Side-chain edits in a minibinder against Nodulation protein S

The target was Nodulation protein S from Bradyrhizobium diazoefficiens. Its site combined helices and loops, offering aromatic and other nonpolar surfaces alongside arginines, serines and exposed backbone.

Target sequence: MTQDENHQLLERELAVDDPWRLDTSAFEQQRYAQMLRMSRRDGDAASALEVGCAAGAFTEMLAPLCERLTVVDVMPQAIERTRLRTGKWSHISWVTCDIQRFSTTEQFDLIVVAEVLYYLRDVVEMHAAIRNLVSMLAPDETLIFGSARDEICQRWGHAAGAETVIALFNESLSEIERRHCCTGSASEDCLIVRFLKPGGASAQSNAGH

Starting binder sequence: RKLTEDEKEEAMILMFSLFPQAKNLFGQADKAKEEGRDEESEELEAKAKKVKEVFLQVREMIS

The two are predicted to dock like this:
């Protein structure tokens, strides 16, 4: 039996229908509750972008908060699973694409990107993806970012995590809220940040007539 | 021999499929250790590291 055959057997031994187990984890529910609270607005988002949909739990929560929702994921199975899960909604556009290559002329008034950017090979690729996301965010609008912290991501084999990505986002966006979701377990520990894109209307233009 | 763009995309999909499995096993190892089940924790972490190693090998293939 070859090394590849042993790895395939190990994958089968470890496989589950939902490897994320997002619907059953108290930590994931806490994380989604904070992301949802930060996504709420004084009205529905006109056009929202979700980057990474995993099992579709958050997509299902986000869909009623927006008039249009674009969902991007590199995994065709994540897209298909999420599409079936959200079948009652007709305003969701599905894009199977690597976020590094995703491009549109559309400007979003809400972007949600969680547990995605640490998959990128290095900080240079993270920075490029961040610039791309910022370019698609409308002025004065909101990006919600979530990630396991740097140390945890590095244990998992990734180059960096939340603290690094937050610093890169802060080069172009304004951090307006940060939450720490944790349970005391080493692997259940993330930061969630709400960012605002500067460049909107000036509050100083409130001079009367 | 360089991978085609289609082969790189397939490798990325495999990589994204493997990592959640490793993350889940790391989480199970941490929970077992917190609950005092040290031997189970070590076995789970060893499994997680094997899946992580496959993930890193796939990522290296597309670099």
């Amino acid at each position: 039996m070859t090394q590849d055959e042993n790895h395939q057997l190990l994958e089968r031994e470890l496989a589950v229908d939902d490897p994320w187990r997002l619907d059953t984890s108290a930590f994931e529910q806490q994380r989604y509750a904070q992301m949802l609270r930060m996504s709420r607005r004084d009205g529905d988002a006109a056009s929202a972008l979700e980057v990474g949909c995993a099992a579709g739990a958050f997509t299902e929560m986000l869909a009623p908060l927006c008039e249009r929702l674009t969902v991007v994921d590199v995994m065709p199975q994540a897209i298909e699973r999420t599409r079936l899960r959200t079948g009652k909604w007709s305003h969701i556009s599905w894009v199977t694409c690597d976020i590094q290559r995703f491009s549109t002329t559309e400007q979003f008034d809400l972007i949600v990107v969680a547990e995605v950017l640490y998959y990128l090979r290095d900080v240079v690729e993270m920075h490029a993806a961040i610039r791309n996301l910022v370019s698609m965010l409308a002025p004065d609008e909101t990006l919600i970012f979530g990630s396991a912290r740097d140390e945890i991501c590095q244990r998992w084999g990734h180059a960096a995590g939340a603290e690094t990505v937050i610093a890169l986002f802060n080069e172009s966006l304004s951090e307006i809220e940060r939450r720490h979701c944790c349970t005391g377990s080493a692997s259940e520990d993330c930061l969630i940040v709400r960012f605002l894109k500067p460049g909107g209307a000036s509050a100083q233009s409130n001079a009367g007539h | 021999r360089k991978l085609t763009e289609d082969e790189k995309e397939e490798a990325m999909i495999l990589m994204f499929s493997l990592f959640p499995q490793a993350k889940n096993l790391f989480g199970q190892a941490d929970k077992a250790k917190e609950e005092g089940r040290d031997e189970e924790s070590e076995e789970l972490e060893a499994k997680a590291k094997k899946v992580k190693e496959v993930f890193l090998q796939v990522r290296e293939m597309i670099s």

The helical part of the target's site comprised Tyr118, Tyr119 and Gln154 to Trp156. The target's loops supplied Val74, Met75, Asp98, Arg121, Gly157, His158 and Gly184 to Ser187. The binder, 63 residues long, faced this surface with two helices.

All structures were computed, and every outcome came from comparing predicted interfaces, with nothing measured. Each variant carried edits to the binder and was judged against the baseline, meaning the best design up to that point.

1. With tryptophan in place of Phe26 and lysine in place of Leu56, predicted binding was far weaker. The binder's Phe26 had rested against the target's Arg155 and Trp156, and the leucine against the target's Gly157. The variant could not be placed reliably. A larger ring or a new charge may have disturbed this patch, but neither was tested alone.

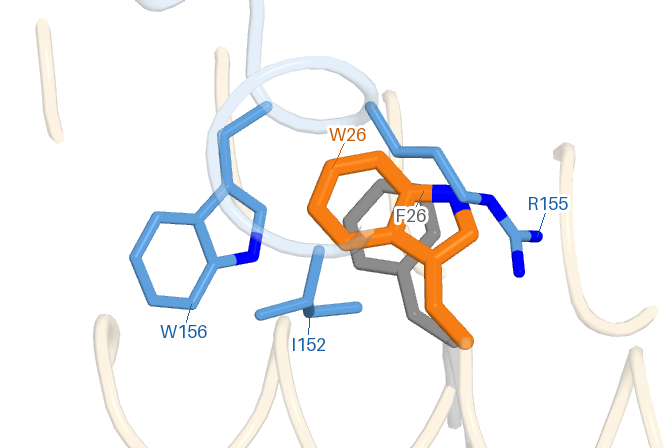
Tryptophan in place of Phe26 is shown with the target's Ile152, Arg155 and Trp156, with the old side chain gray, the new one orange and target residues blue. Only one of the repeated predictions is pictured each time, with dashes for its possible hydrogen bonds; the discussion ignores those that don't recur across predictions.

2. Methionine in place of Ile13, together with tryptophan in place of Asp30, was predicted to weaken binding greatly. The isoleucine had touched the target's Met75, while the aspartate had formed a salt bridge with the target's Arg155 and hydrogen bonds with its Ser187. No dependable pose emerged. Tryptophan cannot reproduce a carboxylate's charge pairing, which made that edit a plausible but unproven cause.

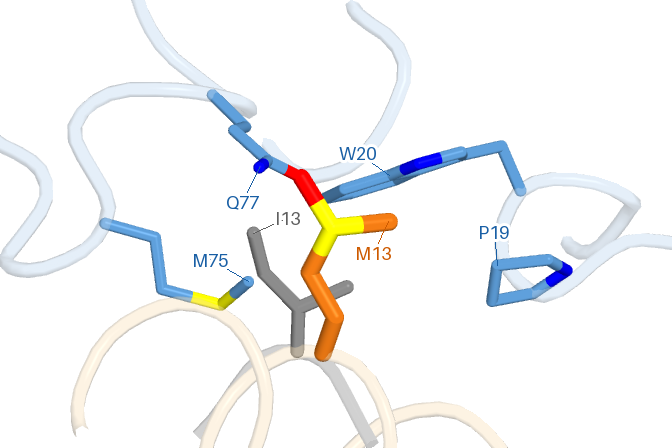
Methionine in place of Ile13 is shown with the target's Pro19, Trp20, Met75 and Gln77.

3. For valine in place of Ile13 and alanine in place of Ser63, the predicted effect was probably negative. The shorter valine only grazed the target's Met75 and Gln77, and binder position 63 stayed at the fringe of the target's Arg121. The binder shifted, gaining a hydrogen bond from its Arg59 to the target's His158. It also lost a salt bridge to the target's Glu115 and hydrogen bonds to the target backbone at Arg155 and Ser187, which may have outweighed the gain.

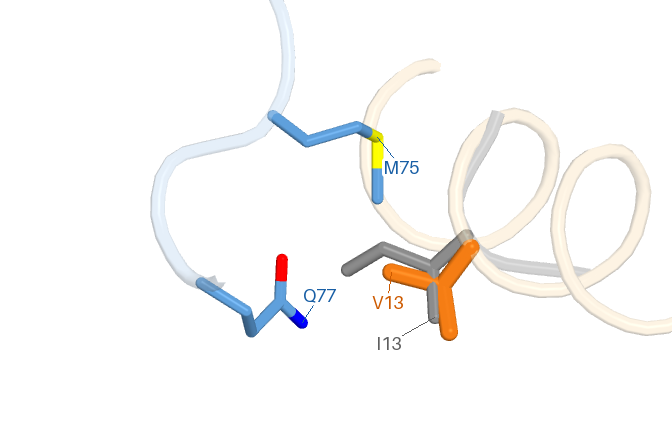
Valine in place of Ile13 appears with the target's Met75 and Gln77.

4. This variant had tyrosine in place of Glu5, glutamate in place of Val51, leucine in place of Lys52 and histidine in place of Phe55. Predicted binding was much weaker, and the pose was uncertain. The first two positions had made no lasting target contact. The lysine had hydrogen-bonded to the backbone of the target's Arg155 and leaned on its Trp156, while the phenylalanine had met its His158. A leucine side chain cannot donate that bond, and histidine is more polar than phenylalanine, so either could have contributed.

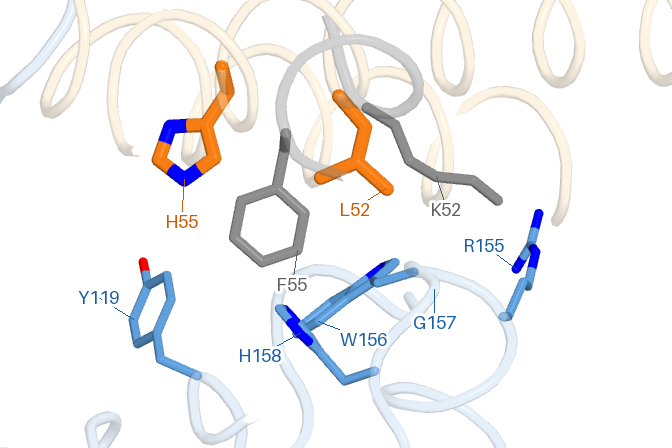
Leucine in place of Lys52 and histidine in place of Phe55 are shown with the target's Tyr119 and Arg155 to His158.

5. Histidine in place of Arg1 and tyrosine in place of Pro20 left predicted binding about the same. Binder position 1 stayed out of the interface, while position 20 exchanged the target's Trp20 for its Leu22. As the pose moved, the binder's Glu9 reached the target's Pro76 and Gln77, but packing against the target's Val74 and Met75 was lost. Gains and losses appeared to cancel.

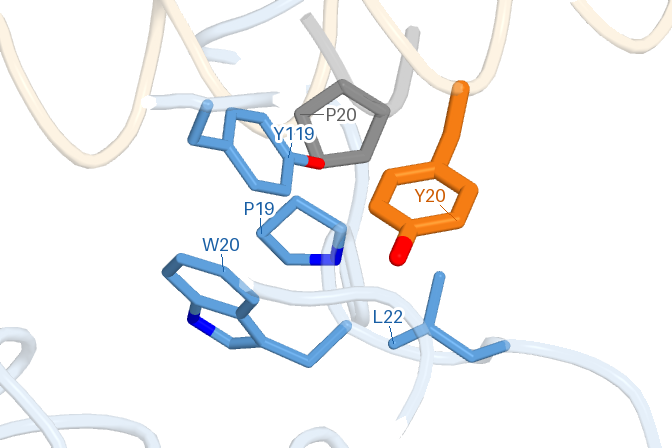
Tyrosine in place of Pro20 is drawn with the target's Pro19, Trp20, Leu22 and Tyr119.

6. Valine in place of Ile13, alanine in place of Pro20, leucine in place of Ile62 and alanine in place of Ser63 were together predicted to strengthen binding. All four entered the baseline. The valine kept contact with the target's Met75, binder position 20 let go of the target's Trp20, and the last two positions made little or no contact. These contacts did not explain the gain. Comparison with variant 3 pointed to the edits at binder positions 20 and 62; removing proline may have helped the first helix, since proline lacks the amide hydrogen used in helical bonding.

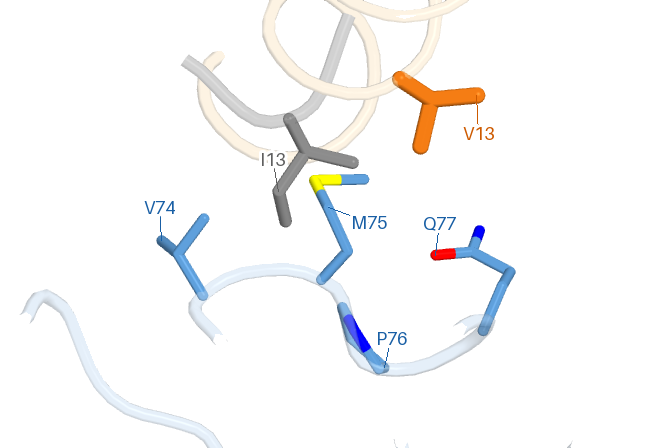
Valine in place of Ile13 is shown with the target's Val74 to Gln77.

7. The predicted effect of isoleucine in place of Met12, valine in place of Phe16, tryptophan in place of Phe26 and threonine in place of Glu34 was strongly negative. The binder's Met12 and Phe16 had covered the target's Val74 and Met75, and the other two residues had met the target's Arg155, Trp156 and Ser185. With no trustworthy pose, the cause remained open, although tryptophan at binder position 26 had also featured in variant 1.

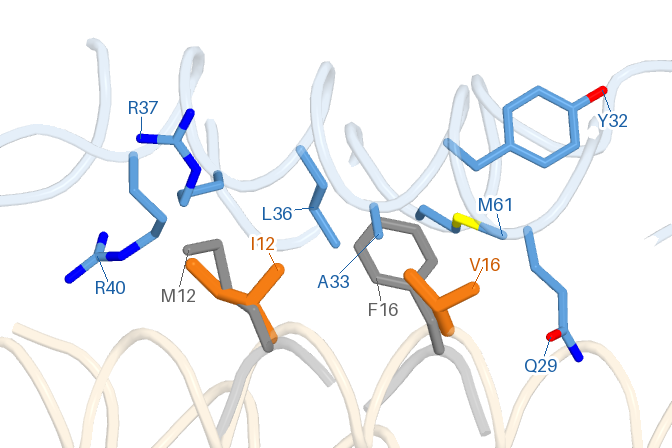
Valine in place of Phe16 and isoleucine in place of Met12 appear with target residues including Tyr32, Leu36, Arg37 and Met61.

8. With asparagine in place of Thr4 and threonine in place of Ala22, predicted binding was slightly stronger, and both edits were carried forward. Binder position 4, in a loop, had no regular partner before or after. The new threonine on the first helix just reached the target's Trp156, where alanine had made no stable contact. That small added surface may account for the small gain.

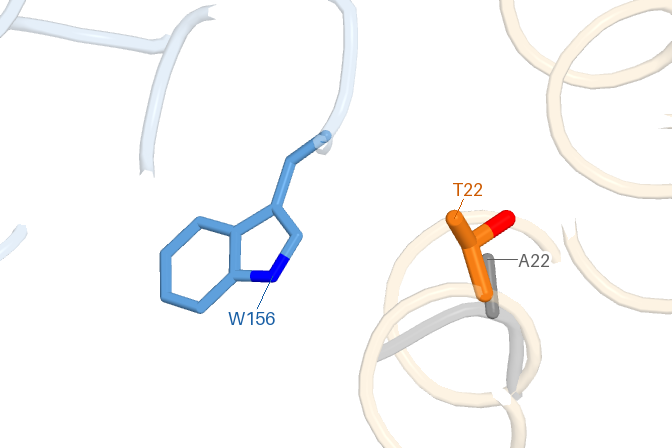
Threonine in place of Ala22 is shown with the target's Trp156.

9. Tryptophan in place of Val13, valine in place of Phe16, valine in place of Lys23 and tyrosine in place of Phe26 were predicted to weaken binding sharply. The original residues had lined the binder's first helix, spanning the target's Val74, Met75, Tyr119, Arg155 and Trp156. The variant found no convincing position. Reshaping so much of one face may have spoiled the fit, and valine is also a relatively poor helix former.

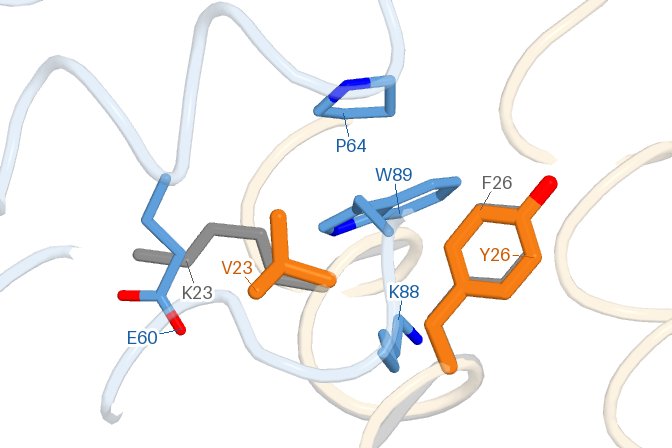
Tyrosine in place of Phe26 and valine in place of Lys23 are drawn with the target's Glu60, Pro64, Lys88 and Trp89.

10. Alanine in place of Phe19 had a positive predicted effect and joined the baseline. The phenylalanine, on the first helix, had contacted the target's Tyr118, Tyr119, Trp156 and His158, of which alanine kept only Tyr119. However, the binder's Thr22 settled against the target's Trp156, and the binder's Lys23 and Glu34 gained hydrogen bonds to the target's Tyr118 and Ser185, respectively. The binder's Met12 lost its packing, and its Glu45 lost a salt bridge to the target's Arg155. Because this edit stood alone, the improvement belonged to it. The large ring had perhaps kept its neighbors from seating well, despite its own extensive contacts.

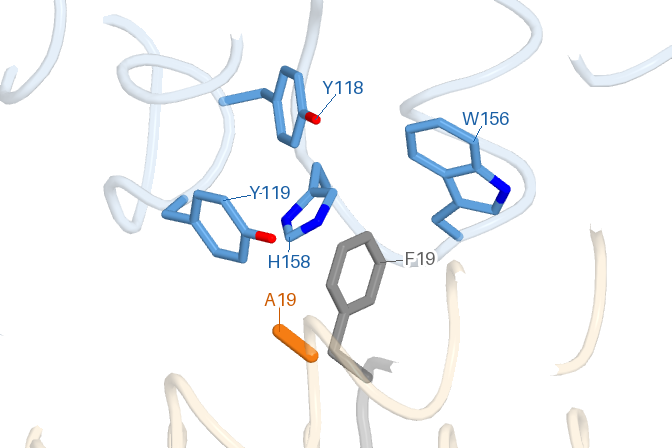
Alanine in place of Phe19 is shown with the target's Tyr118, Tyr119, Trp156 and His158.

11. Aspartate in place of Phe16 and leucine in place of Ala20 made little difference to predicted binding. The aspartate retained the target's Val74 and Tyr119 but lost its Met75, which the leucine picked up. The binder's Asn24 gained a hydrogen bond to the target's Asp17, while the binder's Lys23 lost its bond to the target's Tyr118. Leucine may have replaced some of the ring's nonpolar surface from one helical turn away.

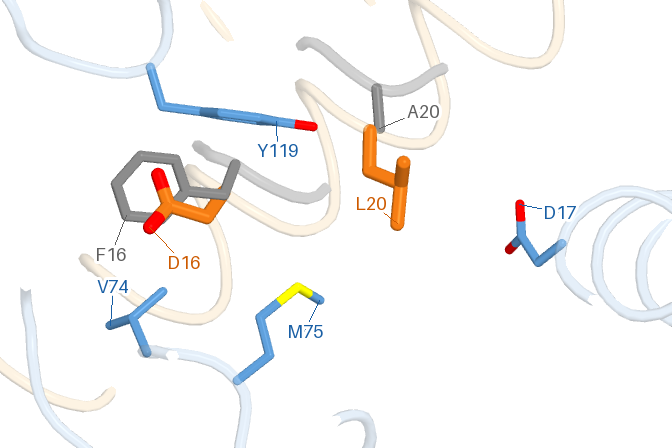
Aspartate in place of Phe16 and leucine in place of Ala20 appear with the target's Asp17, Val74, Met75 and Tyr119.

12. The predicted effect of tryptophan in place of Val13 and valine in place of Lys23 was roughly neutral. Tryptophan extended beyond the target's Met75 to its Leu14, Trp20 and Gln77. The new valine stayed against the target's Trp156 but could not hydrogen-bond to its Tyr118, so added packing may have offset lost bonding. Both edits had appeared in variant 9, which cast suspicion on that variant's other two, although the baseline had since changed.

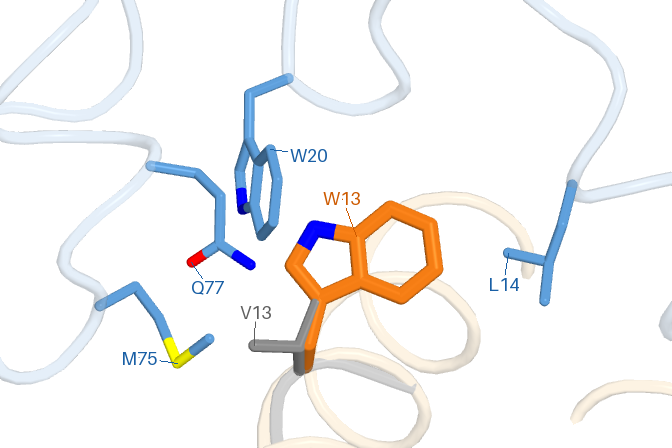
Tryptophan in place of Val13 is shown with the target's Leu14, Trp20, Met75 and Gln77.

13. With serine in place of Glu34, predicted binding was essentially unchanged. Glutamate had hydrogen-bonded to the side chain and backbone of the target's Ser185, whereas the shorter serine merely brushed that loop. Elsewhere, the binder gained packing against the target's Leu10, Leu14 and Trp20 and lost some against its Gly157. The glutamate's bonds therefore seemed dispensable, or at least replaceable.

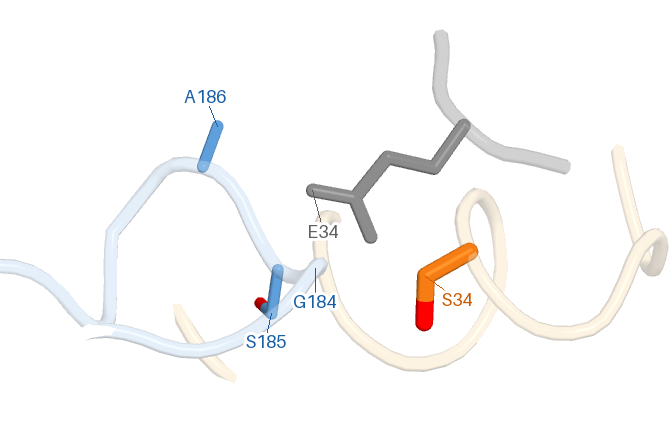
Serine in place of Glu34 is drawn with the target's Gly184, Ser185 and Ala186.

14. Tryptophan in place of Ala19, tyrosine in place of Phe26, threonine in place of Leu56 and tyrosine in place of Arg59 made predicted binding far weaker. No reliable pose remained. On the binder's second helix, Leu56 had lain against the target's Gly157, and the arginine had hydrogen-bonded to that glycine's backbone. Disturbing those contacts, restoring bulk beside the target's Tyr119 or adding a hydroxyl near its Trp156 could each have been responsible.

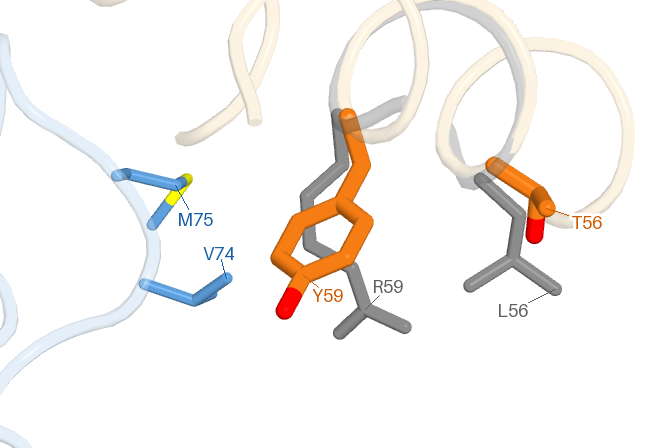
Tyrosine in place of Arg59 and threonine in place of Leu56 are shown with the target's Val74 and Met75.

15. Phenylalanine in place of both Val13 and Lys23 was predicted to weaken binding. The first ring kept the target's Met75 and added its His7, Leu10, Glu11 and Leu14. The second met the target's Trp20 and Trp156 but gave up the hydrogen bond to its Tyr118. Variants 11 and 12 had lost that bond without a net penalty, so the contacts did not readily explain the decline.

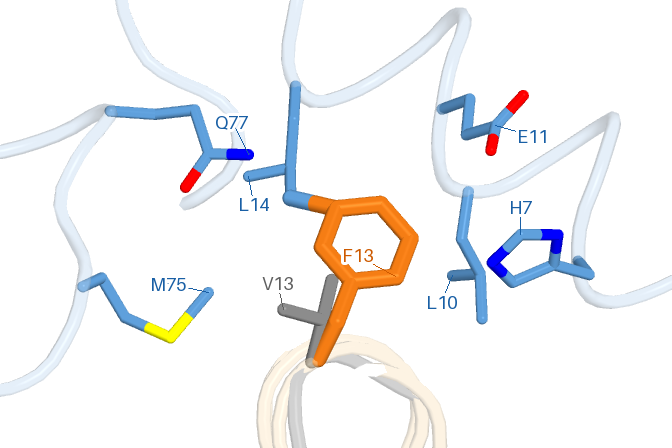
Phenylalanine in place of Val13 appears with the target's His7, Leu10, Glu11, Leu14, Met75 and Gln77.

16. Isoleucine in place of Phe55 and tyrosine in place of Glu60 had a large negative predicted effect. The phenylalanine had covered the target's Gly157 and His158, and the glutamate had formed a salt bridge with its Arg121. Neither replacement held any lasting contact, and hydrogen bonds to the target's Tyr118 and the backbone of its Ser187 also disappeared. The second helix had apparently lost an anchor, though the roles of ring and charge could not be separated.

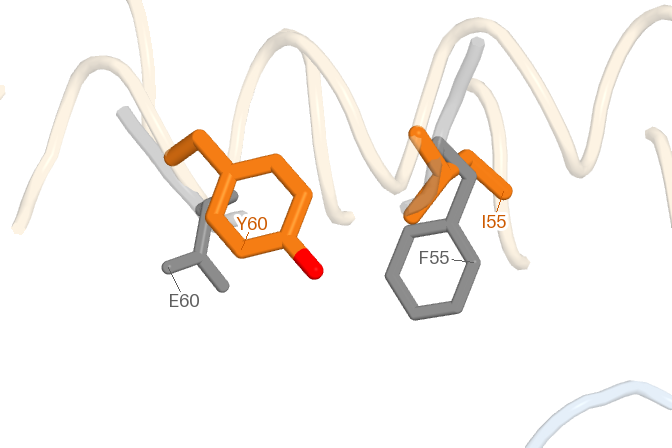
Isoleucine in place of Phe55 and tyrosine in place of Glu60 are shown in close-up.

The best design overall was variant 10, with a confidently modelled interface and far stronger predicted binding than the start. It carried asparagine in place of Thr4, valine in place of Ile13, threonine in place of Ala22, leucine in place of Ile62, and alanine in place of Phe19, Pro20 and Ser63.

Final binder sequence: RKLNEDEKEEAMVLMFSLAAQTKNLFGQADKAKEEGRDEESEELEAKAKKVKEVFLQVREMLA

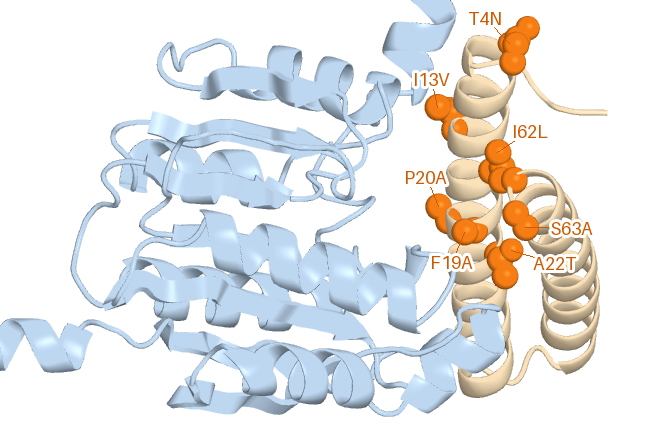
The whole final complex is shown with the target pale blue, the binder pale orange and side chains that differ from the start as orange spheres.

The predictions favored a binder that surrounded the target's Arg155 to His158 with both helices. On the first helix, this meant phenylalanine at position 26 against the target's Arg155 and Trp156, and aspartate at position 30 to engage the target's Arg155 and Ser187. On the second, the binder's Lys52 and Arg59 offered hydrogen bonds to the target backbone, its Phe55 and Leu56 supplied nonpolar packing, and its acidic Glu60 paired with the target's Arg121. Every variant that altered these binder residues had much weaker predicted binding, although each contained several edits.

The predictions also favored a small side chain at binder position 19 and, less certainly, alanine over proline at 20 and threonine at 22. There was more latitude at binder positions 13 and 16, facing the target's Met75, and at 23 and 34, where some replacements were neutral, mostly in pairs. They argued against bulk at binder position 19, against disturbing several central contacts at once, and against adding aromatic rings simply to touch more of the target.